# Antibody Fv substitutions against a LysR family regulator

The target was a LysR family transcriptional regulator from Comamonas thiooxydans.

Target sequence: MSKIDRVLRSNLKLRHLQLLVALDQFRHLGRAAEFLAVTQPAVSKTLAEVERMLGMVLFERSTRGTEPTAAGVSMVRFARSVLAGFERTRDEMAAEASGARGRTTKKQVRMQKSP

Starting Fv, numbered sequentially along each chain: VH: QVQLQQSDAELVKPGASVKISCKASGYTFTDFYMHWVKQKPEQGLEWIGYIYPKNGDTKYNEKFKGKATLTADKSSSTAYMQLNSLTSEDSAVYFCKMRSLAYWGQGTTLTVSS VL: DIVMTQSQKFMSTSLGNRVSVTCKASQNVGLAYAWFQQKPGQSPKTLIYSLLIHLSGVPDRFTGSGSGTDFTLTINNVQSEDLAEYFCQQANSYPTTFGGGTKLEIK

A model of the two together, with the target as the first chain:
């Protein structure tokens, strides 16, 4: 199993994914930190942690600010997809708990009654 | 817990200046941006600007340049907004907030009355 | 400046219902948005960031969705204490800007 496979399967946490997406959104450590409600040193440490786990640089400082590398682009795409899936599932489950159980729909009743 | 305690309501005459304070507690004051927001019932919420207390860096909404001056006192963990050359258009509730999207102070009502 | 538009100024609902407050940005703001609750006579309270960021003390029945230009705050199982005005905000670009607000009335 590759180092990348191992990290993606077991070591990445929600906070790591949130950090990568925020860094891509803002391209600035301070603005990302403000959005994430953490300190700028905490953003730097968390980024270093993710980069150490992968053995890859994901973001570089330049005269243009903080920019993703090719690996950074790939990891951000992955992170966005995971976070979107997480949000969608949470919202669907919340709607089932509060809305669908308190109201009968023709589709839900039909499926429950299907032979 | 994070608390942002603002100074009391002010009643002032046109042409005066006022300095509104925002005392922070429950976190490391110098590590986070402090933002200021104006609220009028008819005009809604407007962002005034921010200060980063660690180094004093500021950014202002163009609408408030020359009107508002943002400062911070690290030793007292207090941010300040000075509003100059007051007119009736400056009558509003003013909020400090820690970070752009996070915690709000209780608000300071400013009434500019002739 | 990015204009945030909340097309409904007022909404009315009943206890226990699900209600959705919408907001539209004039430009793509990605995931850089938030929702605030302001009860009469009180300061705003942040409810929702994007990116699954939750603030302490916000009930799970408040959820946010959307990206880019169209955003929704959903309140499941509406309670009497949800009587308030709700504002969206974008934080993608300075100046950060707010929607005009939506007042929720509970019958």
């Amino acid at each position: 199993m590759s180092k990348i496979d191992r990290v993606l399967r077991s070591n990445l946490k929600l906070r790591h994914l949130q950090l990568l997406v925020a860094l891509d959104q803002f391209r600035h450590l301070g603005r990302a930190a403000e959005f994430l409600a953490v300190t700028q040193p905490a953003v730097s440490k968390t980024l270093a942690e993710v980069e150490r786990m992968l053995g890859m640089v994901l973001f570089e400082r330049s005269t243009r600010g903080t920019e993703p590398t090719a690996a950074g682009v790939s990891m951000v795409r992955f992170a966005r997809s995971v976070l979107a899936g997480f949000e969608r599932t949470r919202d669907e489950m919340a709607a089932e708990a509060s809305g669908a159980r308190g109201r009968t729909t023709k589709k839900q009743v039909r499926m429950q009654k299907s032979p | 817990q994070v608390q942002l305690q603002q100074s009391d309501a002010e009643l002032v005459k046109p042409g005066a200046s006022v300095k509104i304070s925002c005392k922070a507690s429950g976190y490391t004051f110098t590590d986070f941006y402090m933002h200021w927001v104006k609220q009028k019932p008819e005009q809604g919420l407007e962002w005034i600007g921010y200060i980063y207390p660690k180094n004093g860096d500021t950014k202002y909404n163009e609408k408030f340049k020359g009107k508002a001056t943002l400062t911070a006192d690290k030793s007292s963990s207090t941010a300040y907004m000075q509003l100059n050359s007051l007119t009736s258009e400056d009558s509003a509730v003013y909020f400090c907030k820690m970070r752009s999207l996070a915690y709000w102070g209780q608000g300071t009502t400013l009434t500019v009355s002739s | 400046d990015i204009v945030m538009t909340q097309s409904q100024k007022f909404m009315s609902t009943s206890l226990g219902n699900r209600v959705s407050v919408t907001c539209k940005a004039s430009q793509n703001v990605g995931l850089a948005y938030a929702w605030f609750q302001q009860k009469p006579g009180q300061s705003p309270k942040t409810l929702i960031y994007s990116l699954l960021i939750h603030l302490s003390g916000v009930p799970d029945r408040f959820t946010g969705s959307g990206s880019g230009t169209d955003f929704t705050l959903t309140i499941n199982n509406v309670q009497s204490e949800d009587l308030a005005e709700y504002f969206c905000q974008q934080a993608n670009s300075y100046p950060t800007t707010f929607g005009g607000g939506t007042k929720l009335e509970i019958k």

All structures and binding effects described here were predicted by computation, not measured.

## Trial 1

For heavy-chain L101I with light-chain L51G/L52F, predicted affinity went down. In the parent, light-chain L51 had packed against target V21 and F35, and light-chain L52 against target F86 and E87, while heavy-chain L101 had no steady contact. The variant could not be placed reliably, so lost hydrophobic packing at the glycine was only a possible cause.

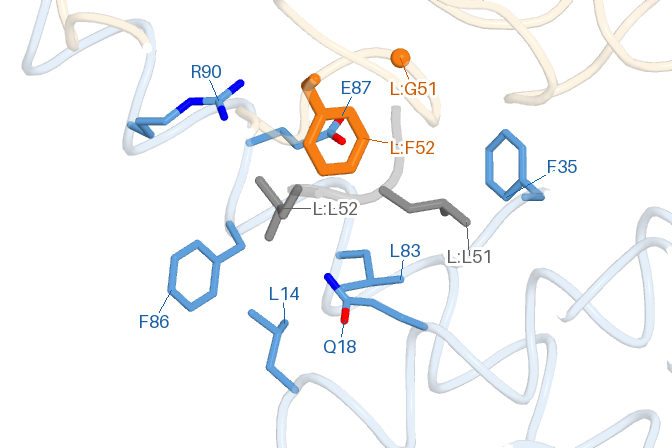
Light-chain L51G/L52F overlaid on the parent's pose near target Q18, F35, F86 and E87, with old side chains gray, new ones orange and target residues blue. In every panel, a dashed line is a polar contact in that particular model; only those that persist from model to model count as bonds in the text.

## Trial 2

With light-chain Y33F/A91P/N92D, the binder was predicted to bind far less tightly. Light-chain N92 had hydrogen-bonded to target Q25 and, through backbone, to target R31; the other two residues had only grazed the target. No dependable pose emerged. Proline may have distorted the loop, and aspartate lacks asparagine's side-chain hydrogen-bond donor, but neither was tested alone.

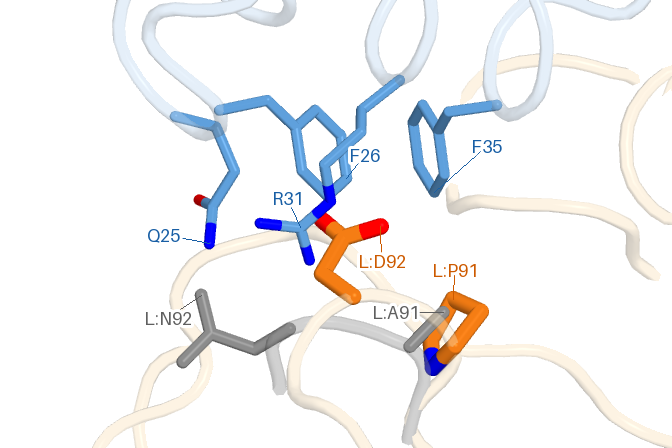
Light-chain A91P/N92D overlaid on the parent's pose near target Q25, F26, R31 and F35.

## Trial 3

Light-chain L52K, placed in the parent, seemed inconsequential for predicted binding. The leucine had rested against target F86 and E87, whereas the lysine only brushed target Q18, L36 and R90. The pose shifted: light-chain I53 left target F35 and L36 for F86, and light-chain T63 gained target D91, perhaps compensating. The substitution was not kept.

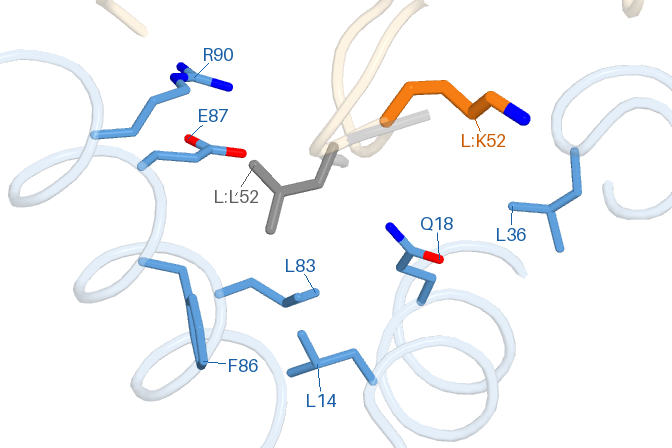
Light-chain L52K with target Q18, L36, F86, E87 and R90.

## Trial 4

The effect of heavy-chain Y33W on predicted binding was favorable. The tyrosine had packed against target E34, and the larger indole covered target A33 as well, which plausibly explained the gain. Elsewhere, light-chain N77 met target S98, and heavy-chain F32 lost target T39. This variant became the parent.

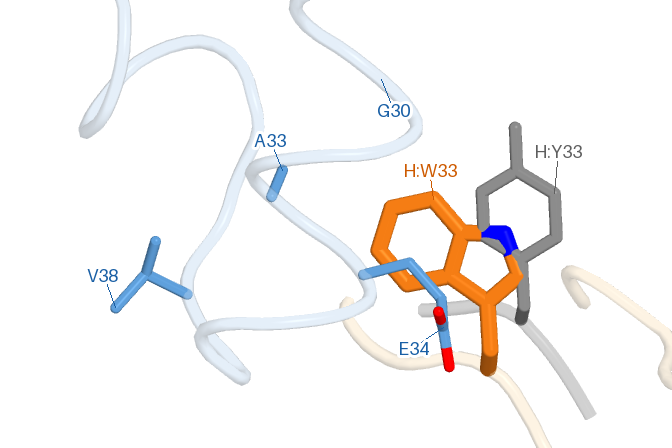
Heavy-chain Y33W with target G30, A33, E34 and V38.

## Trial 5

For heavy-chain F32S with light-chain V29M/L52F, predicted affinity fell sharply. Heavy-chain F32 had covered target loop residues A37 and V38, and light-chain V29 had made a backbone hydrogen bond to target Q25. Light-chain L52 had lain against target L83, F86 and E87, with a backbone bond to R90. Serine probably could not replace the aromatic packing, but the variant's pose was too uncertain to tell.

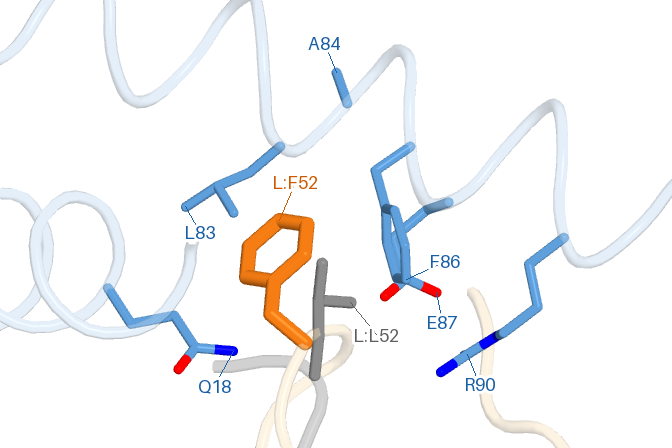
Light-chain L52F with target L83, F86, E87 and R90.

## Trial 6

With light-chain Y49N, the binder was predicted to bind about as tightly, and the parent was retained. At this framework position, asparagine kept the tyrosine's packing against target F35 and added a hydrogen bond to its backbone. The pose shifted, bringing light-chain L51 onto target L36. Losses may have offset these gains: light-chain L52 left target L83 and E87, and light-chain Y94 left target R31.

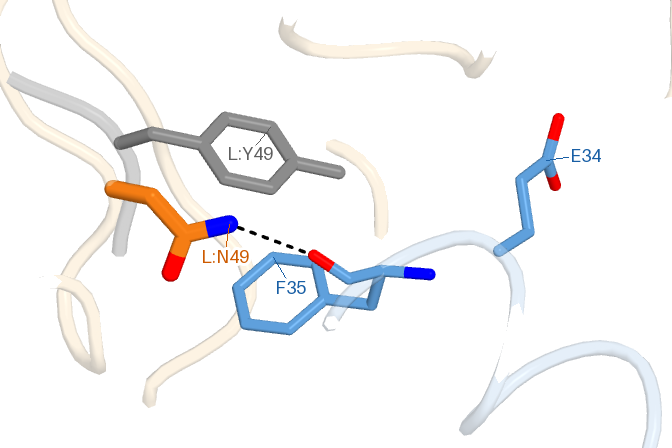
Light-chain Y49N with target E34 and F35.

## Trial 7

Light-chain L31Y/L52I/Y94N seemed unfavorable to predicted binding. Light-chain Y31 turned the leucine's glancing contacts into packing against target V21 and R80 and a backbone hydrogen bond to Q25. However, light-chain I52 met target Q18 instead of L83, F86 and E87, and light-chain N94 lost the tyrosine's contact with target R31. The salt bridge from heavy-chain R99 to target E34 also disappeared. The losses apparently outweighed the gains.

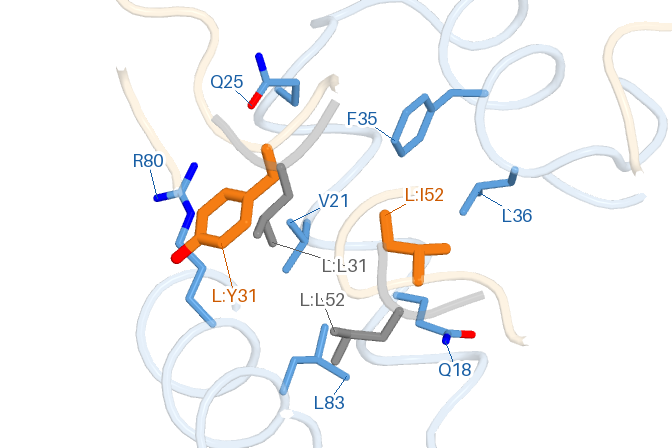
Light-chain L31Y/L52I with target Q18, V21, Q25, R80 and L83.

## Trial 8

The effect of heavy-chain F32L with light-chain Y49L/L51W on predicted binding was strongly detrimental. Heavy-chain F32 had contacted target A37 and V38, and light-chain Y49 target F35. Light-chain L51 had nestled among target V21, A22 and F35, where tryptophan may have been too bulky. Without a trustworthy pose, that remained conjecture.

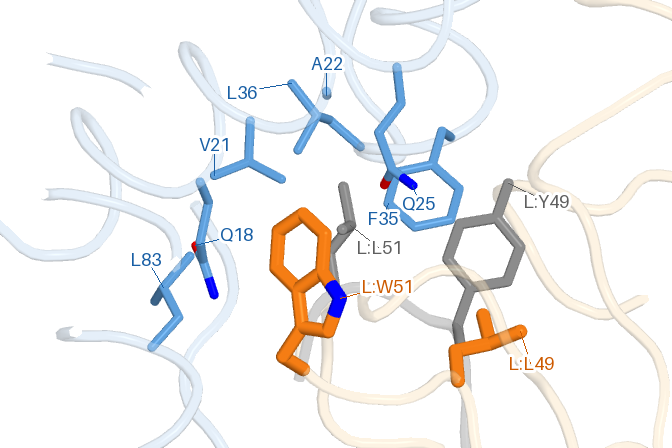
Light-chain Y49L/L51W with target Q18, V21, A22 and F35.

## Trial 9

For heavy-chain D31W/R99E with light-chain Y49N, predicted affinity dropped. Heavy-chain D31 had touched target T39, light-chain Y49 had touched target F35, and heavy-chain R99 had formed a salt bridge with target E34. The new contacts could not be resolved. Since Y49N alone had been neutral, suspicion fell on the heavy-chain pair, with repulsion between glutamates one possibility.

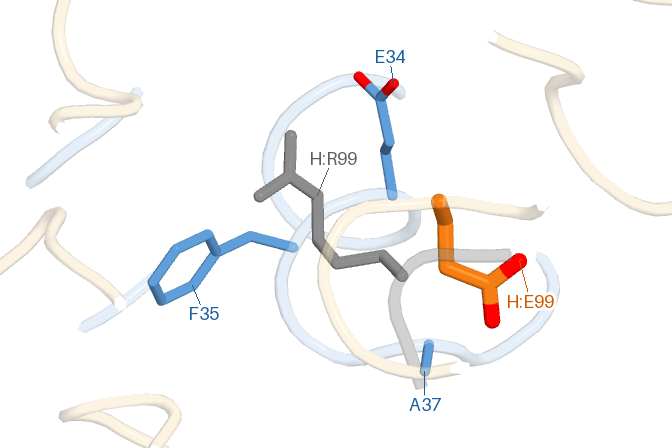
Heavy-chain R99E with target E34, F35 and A37.

## Trial 10

With heavy-chain W33Y and light-chain Y49K/A91L, the binder was predicted to bind more tightly. Light-chain K49 kept the packing against target F35 and hydrogen-bonded to its backbone, as a lysine amine can to a carbonyl. Light-chain L91 offered target F35 a larger hydrophobic side chain than alanine and added a backbone bond to target R31.

The restored heavy-chain Y33 held target E34 but gave up A33. Heavy-chain F32 and H35 gained packing against target T39 and E34, respectively, while heavy-chain S100 lost target A37. Because tryptophan had earlier beaten tyrosine, the light-chain pair probably supplied the gain. All three substitutions were carried forward.

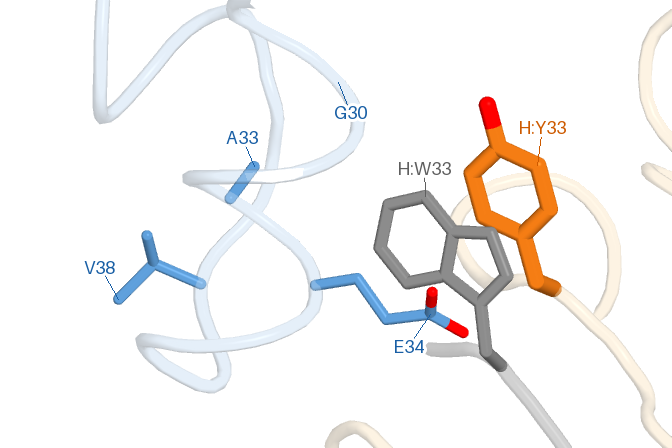
Heavy-chain W33Y with target G30, A33, E34 and V38.

## Trial 11

Light-chain G30S/L31F/L52S, placed in the new parent, seemed highly unfavorable to predicted binding. Light-chain S30 gained a hydrogen bond to target Q25, and light-chain F31 packed against target V21, Q25, F35 and R80. Yet light-chain positions 29 and 31 lost their backbone bonds to target Q25, and light-chain A32 lost its packing there. Light-chain S52 kept target F86 but not L83 or E87. The new contacts seemingly could not replace the original fit.

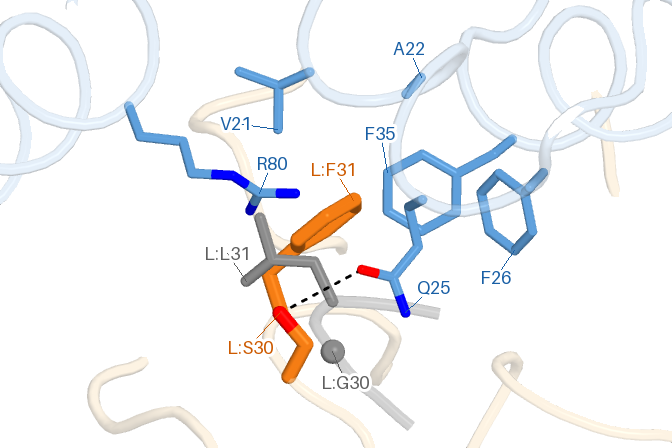
Light-chain G30S/L31F with target V21, Q25, F35 and R80.

## Trial 12

The effect of heavy-chain R99L/S100G with light-chain S93Y on predicted binding was favorable. In this parent, heavy-chain R99 had only skimmed target E34, so there was no steady salt bridge to lose, and leucine packed against that glutamate instead. Heavy-chain G100 and light-chain Y93 stayed marginal, like the serines before them, near target E34 and R31 respectively. The leucine's packing may have helped, but it was not isolated. This variant became the parent.

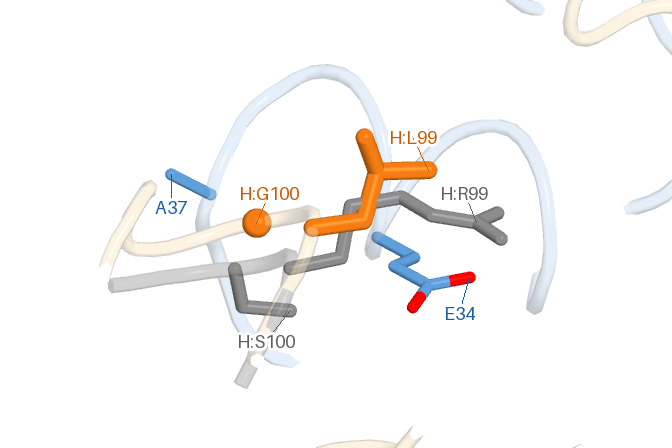
Heavy-chain R99L/S100G with target E34 and A37.

## Trial 13

For light-chain G30S/L52S/H54Y, predicted affinity fell steeply. Light-chain S30 again bonded to target Q25, but light-chain S52 abandoned target L83, F86 and E87 and merely grazed Q18. Light-chain position 54 had no steady contact before or after. Light-chain I53 and T63 also lost target L36 and R90, respectively, suggesting a wider loosening around CDR-L2.

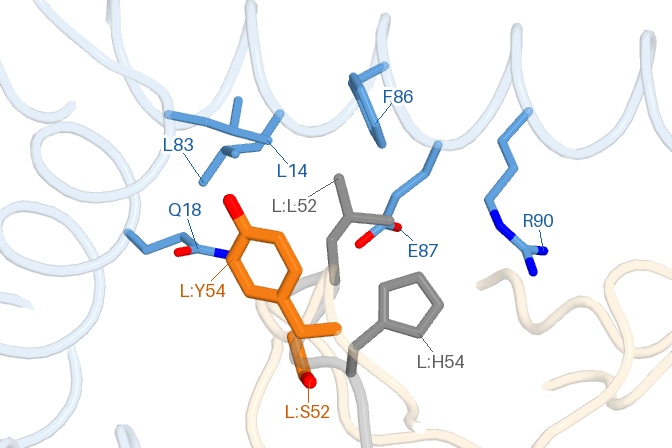
Light-chain L52S/H54Y with target Q18, L83, F86, E87 and R90.

## Trial 14

With heavy-chain L99F and light-chain S50N/L91A, the binder was predicted to bind much less tightly. Heavy-chain F99 reached target F35 as well as E34, while light-chain N50, like the serine, made only faint contact. Light-chain A91 kept the backbone bond to target R31 but lost F35, and light-chain L52 lost target L83. This fitted a role for leucine at light-chain 91 without proving it.

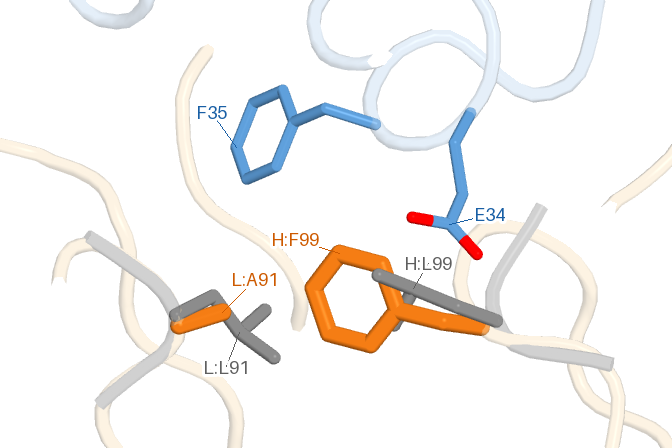
Light-chain L91A and heavy-chain L99F with target E34 and F35.

## Trial 15

Heavy-chain F32H/Y33E with light-chain A32M seemed very unfavorable to predicted binding. Heavy-chain E33 replaced aromatic packing with a like charge beside target E34, which lost its hydrogen bond from heavy-chain H35 but gained a backbone bond from heavy-chain G100. Heavy-chain H32 touched target T39 as well as V38. Light-chain M32 reached beyond target Q25 and F26 to F35, while light-chain V29 and L31 lost their backbone bonds to target Q25. Repulsion and crowding were both plausible causes.

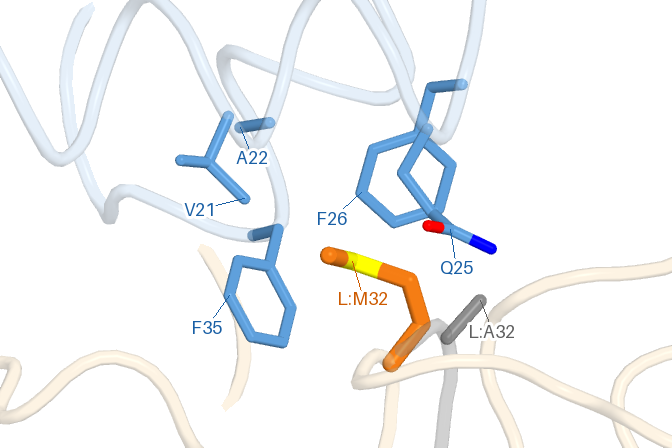
Light-chain A32M with target Q25, F26 and F35.

## Trial 16

The effect of light-chain G30S on predicted binding was detrimental. The glycine had hardly touched target Q25, whereas serine hydrogen-bonded to it, so the contacts did not explain the result. The loop may need a backbone conformation that glycine adopts more easily.

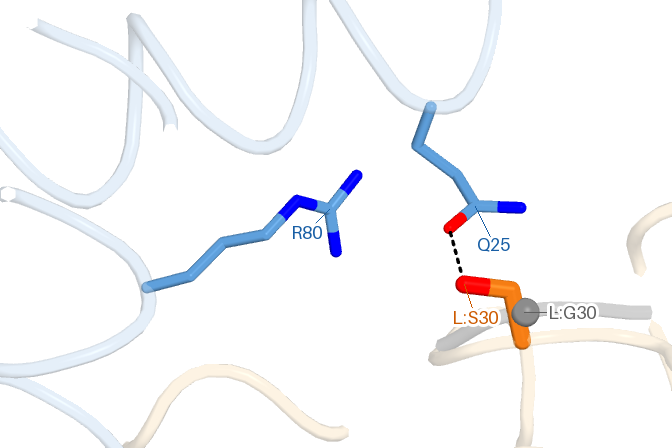
Light-chain G30S with target Q25 and R80.

## Trial 17

For light-chain A32S/K49Q/L91I, predicted affinity went far down. Light-chain A32 had sat against target Q25 and F26, while light-chain K49 had bonded to the backbone of target F35 and light-chain L91 had packed against that residue. No reliable pose was found, so the loss could not be assigned to added polarity, removed charge or altered branching.

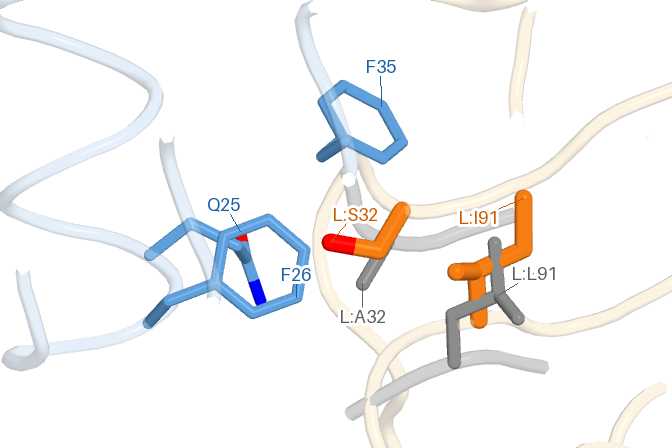
Light-chain A32S/L91I with target Q25, F26 and F35.

## Final design and what the predictions favored

The best design came from trial 12 and carried heavy-chain R99L/S100G and light-chain Y49K/A91L/S93Y. Its predicted binding was far better than the starting design's, and its interface was modelled with moderate confidence.

Final sequence: VH: QVQLQQSDAELVKPGASVKISCKASGYTFTDFYMHWVKQKPEQGLEWIGYIYPKNGDTKYNEKFKGKATLTADKSSSTAYMQLNSLTSEDSAVYFCKMLGLAYWGQGTTLTVSS VL: DIVMTQSQKFMSTSLGNRVSVTCKASQNVGLAYAWFQQKPGQSPKTLIKSLLIHLSGVPDRFTGSGSGTDFTLTINNVQSEDLAEYFCQQLNYYPTTFGGGTKLEIK

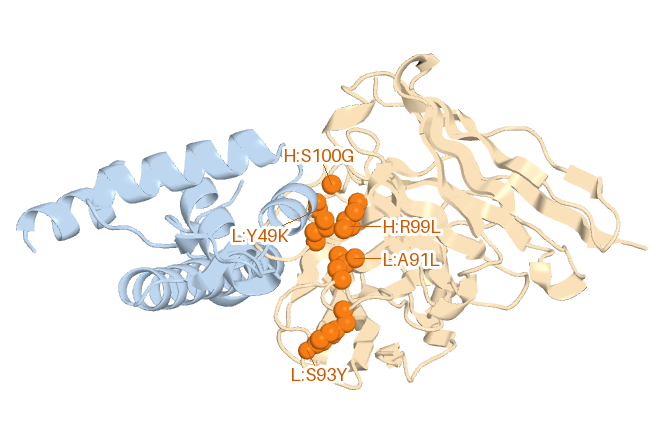
The final complex, with the target pale blue, the binder pale orange and side chains that differ from the start as orange spheres.

Around target F35, the predictions favored leucines at light-chain 51 and 91 and lysine at light-chain 49, although asparagine also bonded to the F35 backbone without net gain. Around target E34, they favored an aromatic residue at heavy-chain 33, hydrogen-bonding histidine at 35 and leucine at 99, with heavy-chain F32 covering target V38. Target Q25 was best served by backbone bonds from CDR-L1, small light-chain G30 and A32, and polar light-chain N92. Leucine at light-chain 52 suited target L83, F86 and E87, though lysine was tolerated with a shifted pose.

The predictions disfavored serine at light-chain 30 despite its added hydrogen bond. They also disfavored variants with acidic residues near target E34, glycine or tryptophan at light-chain 51, or serine, isoleucine or phenylalanine at light-chain 52. Those substitutions, like all the retained ones, were tested only in combinations, so their individual effects remained inferences.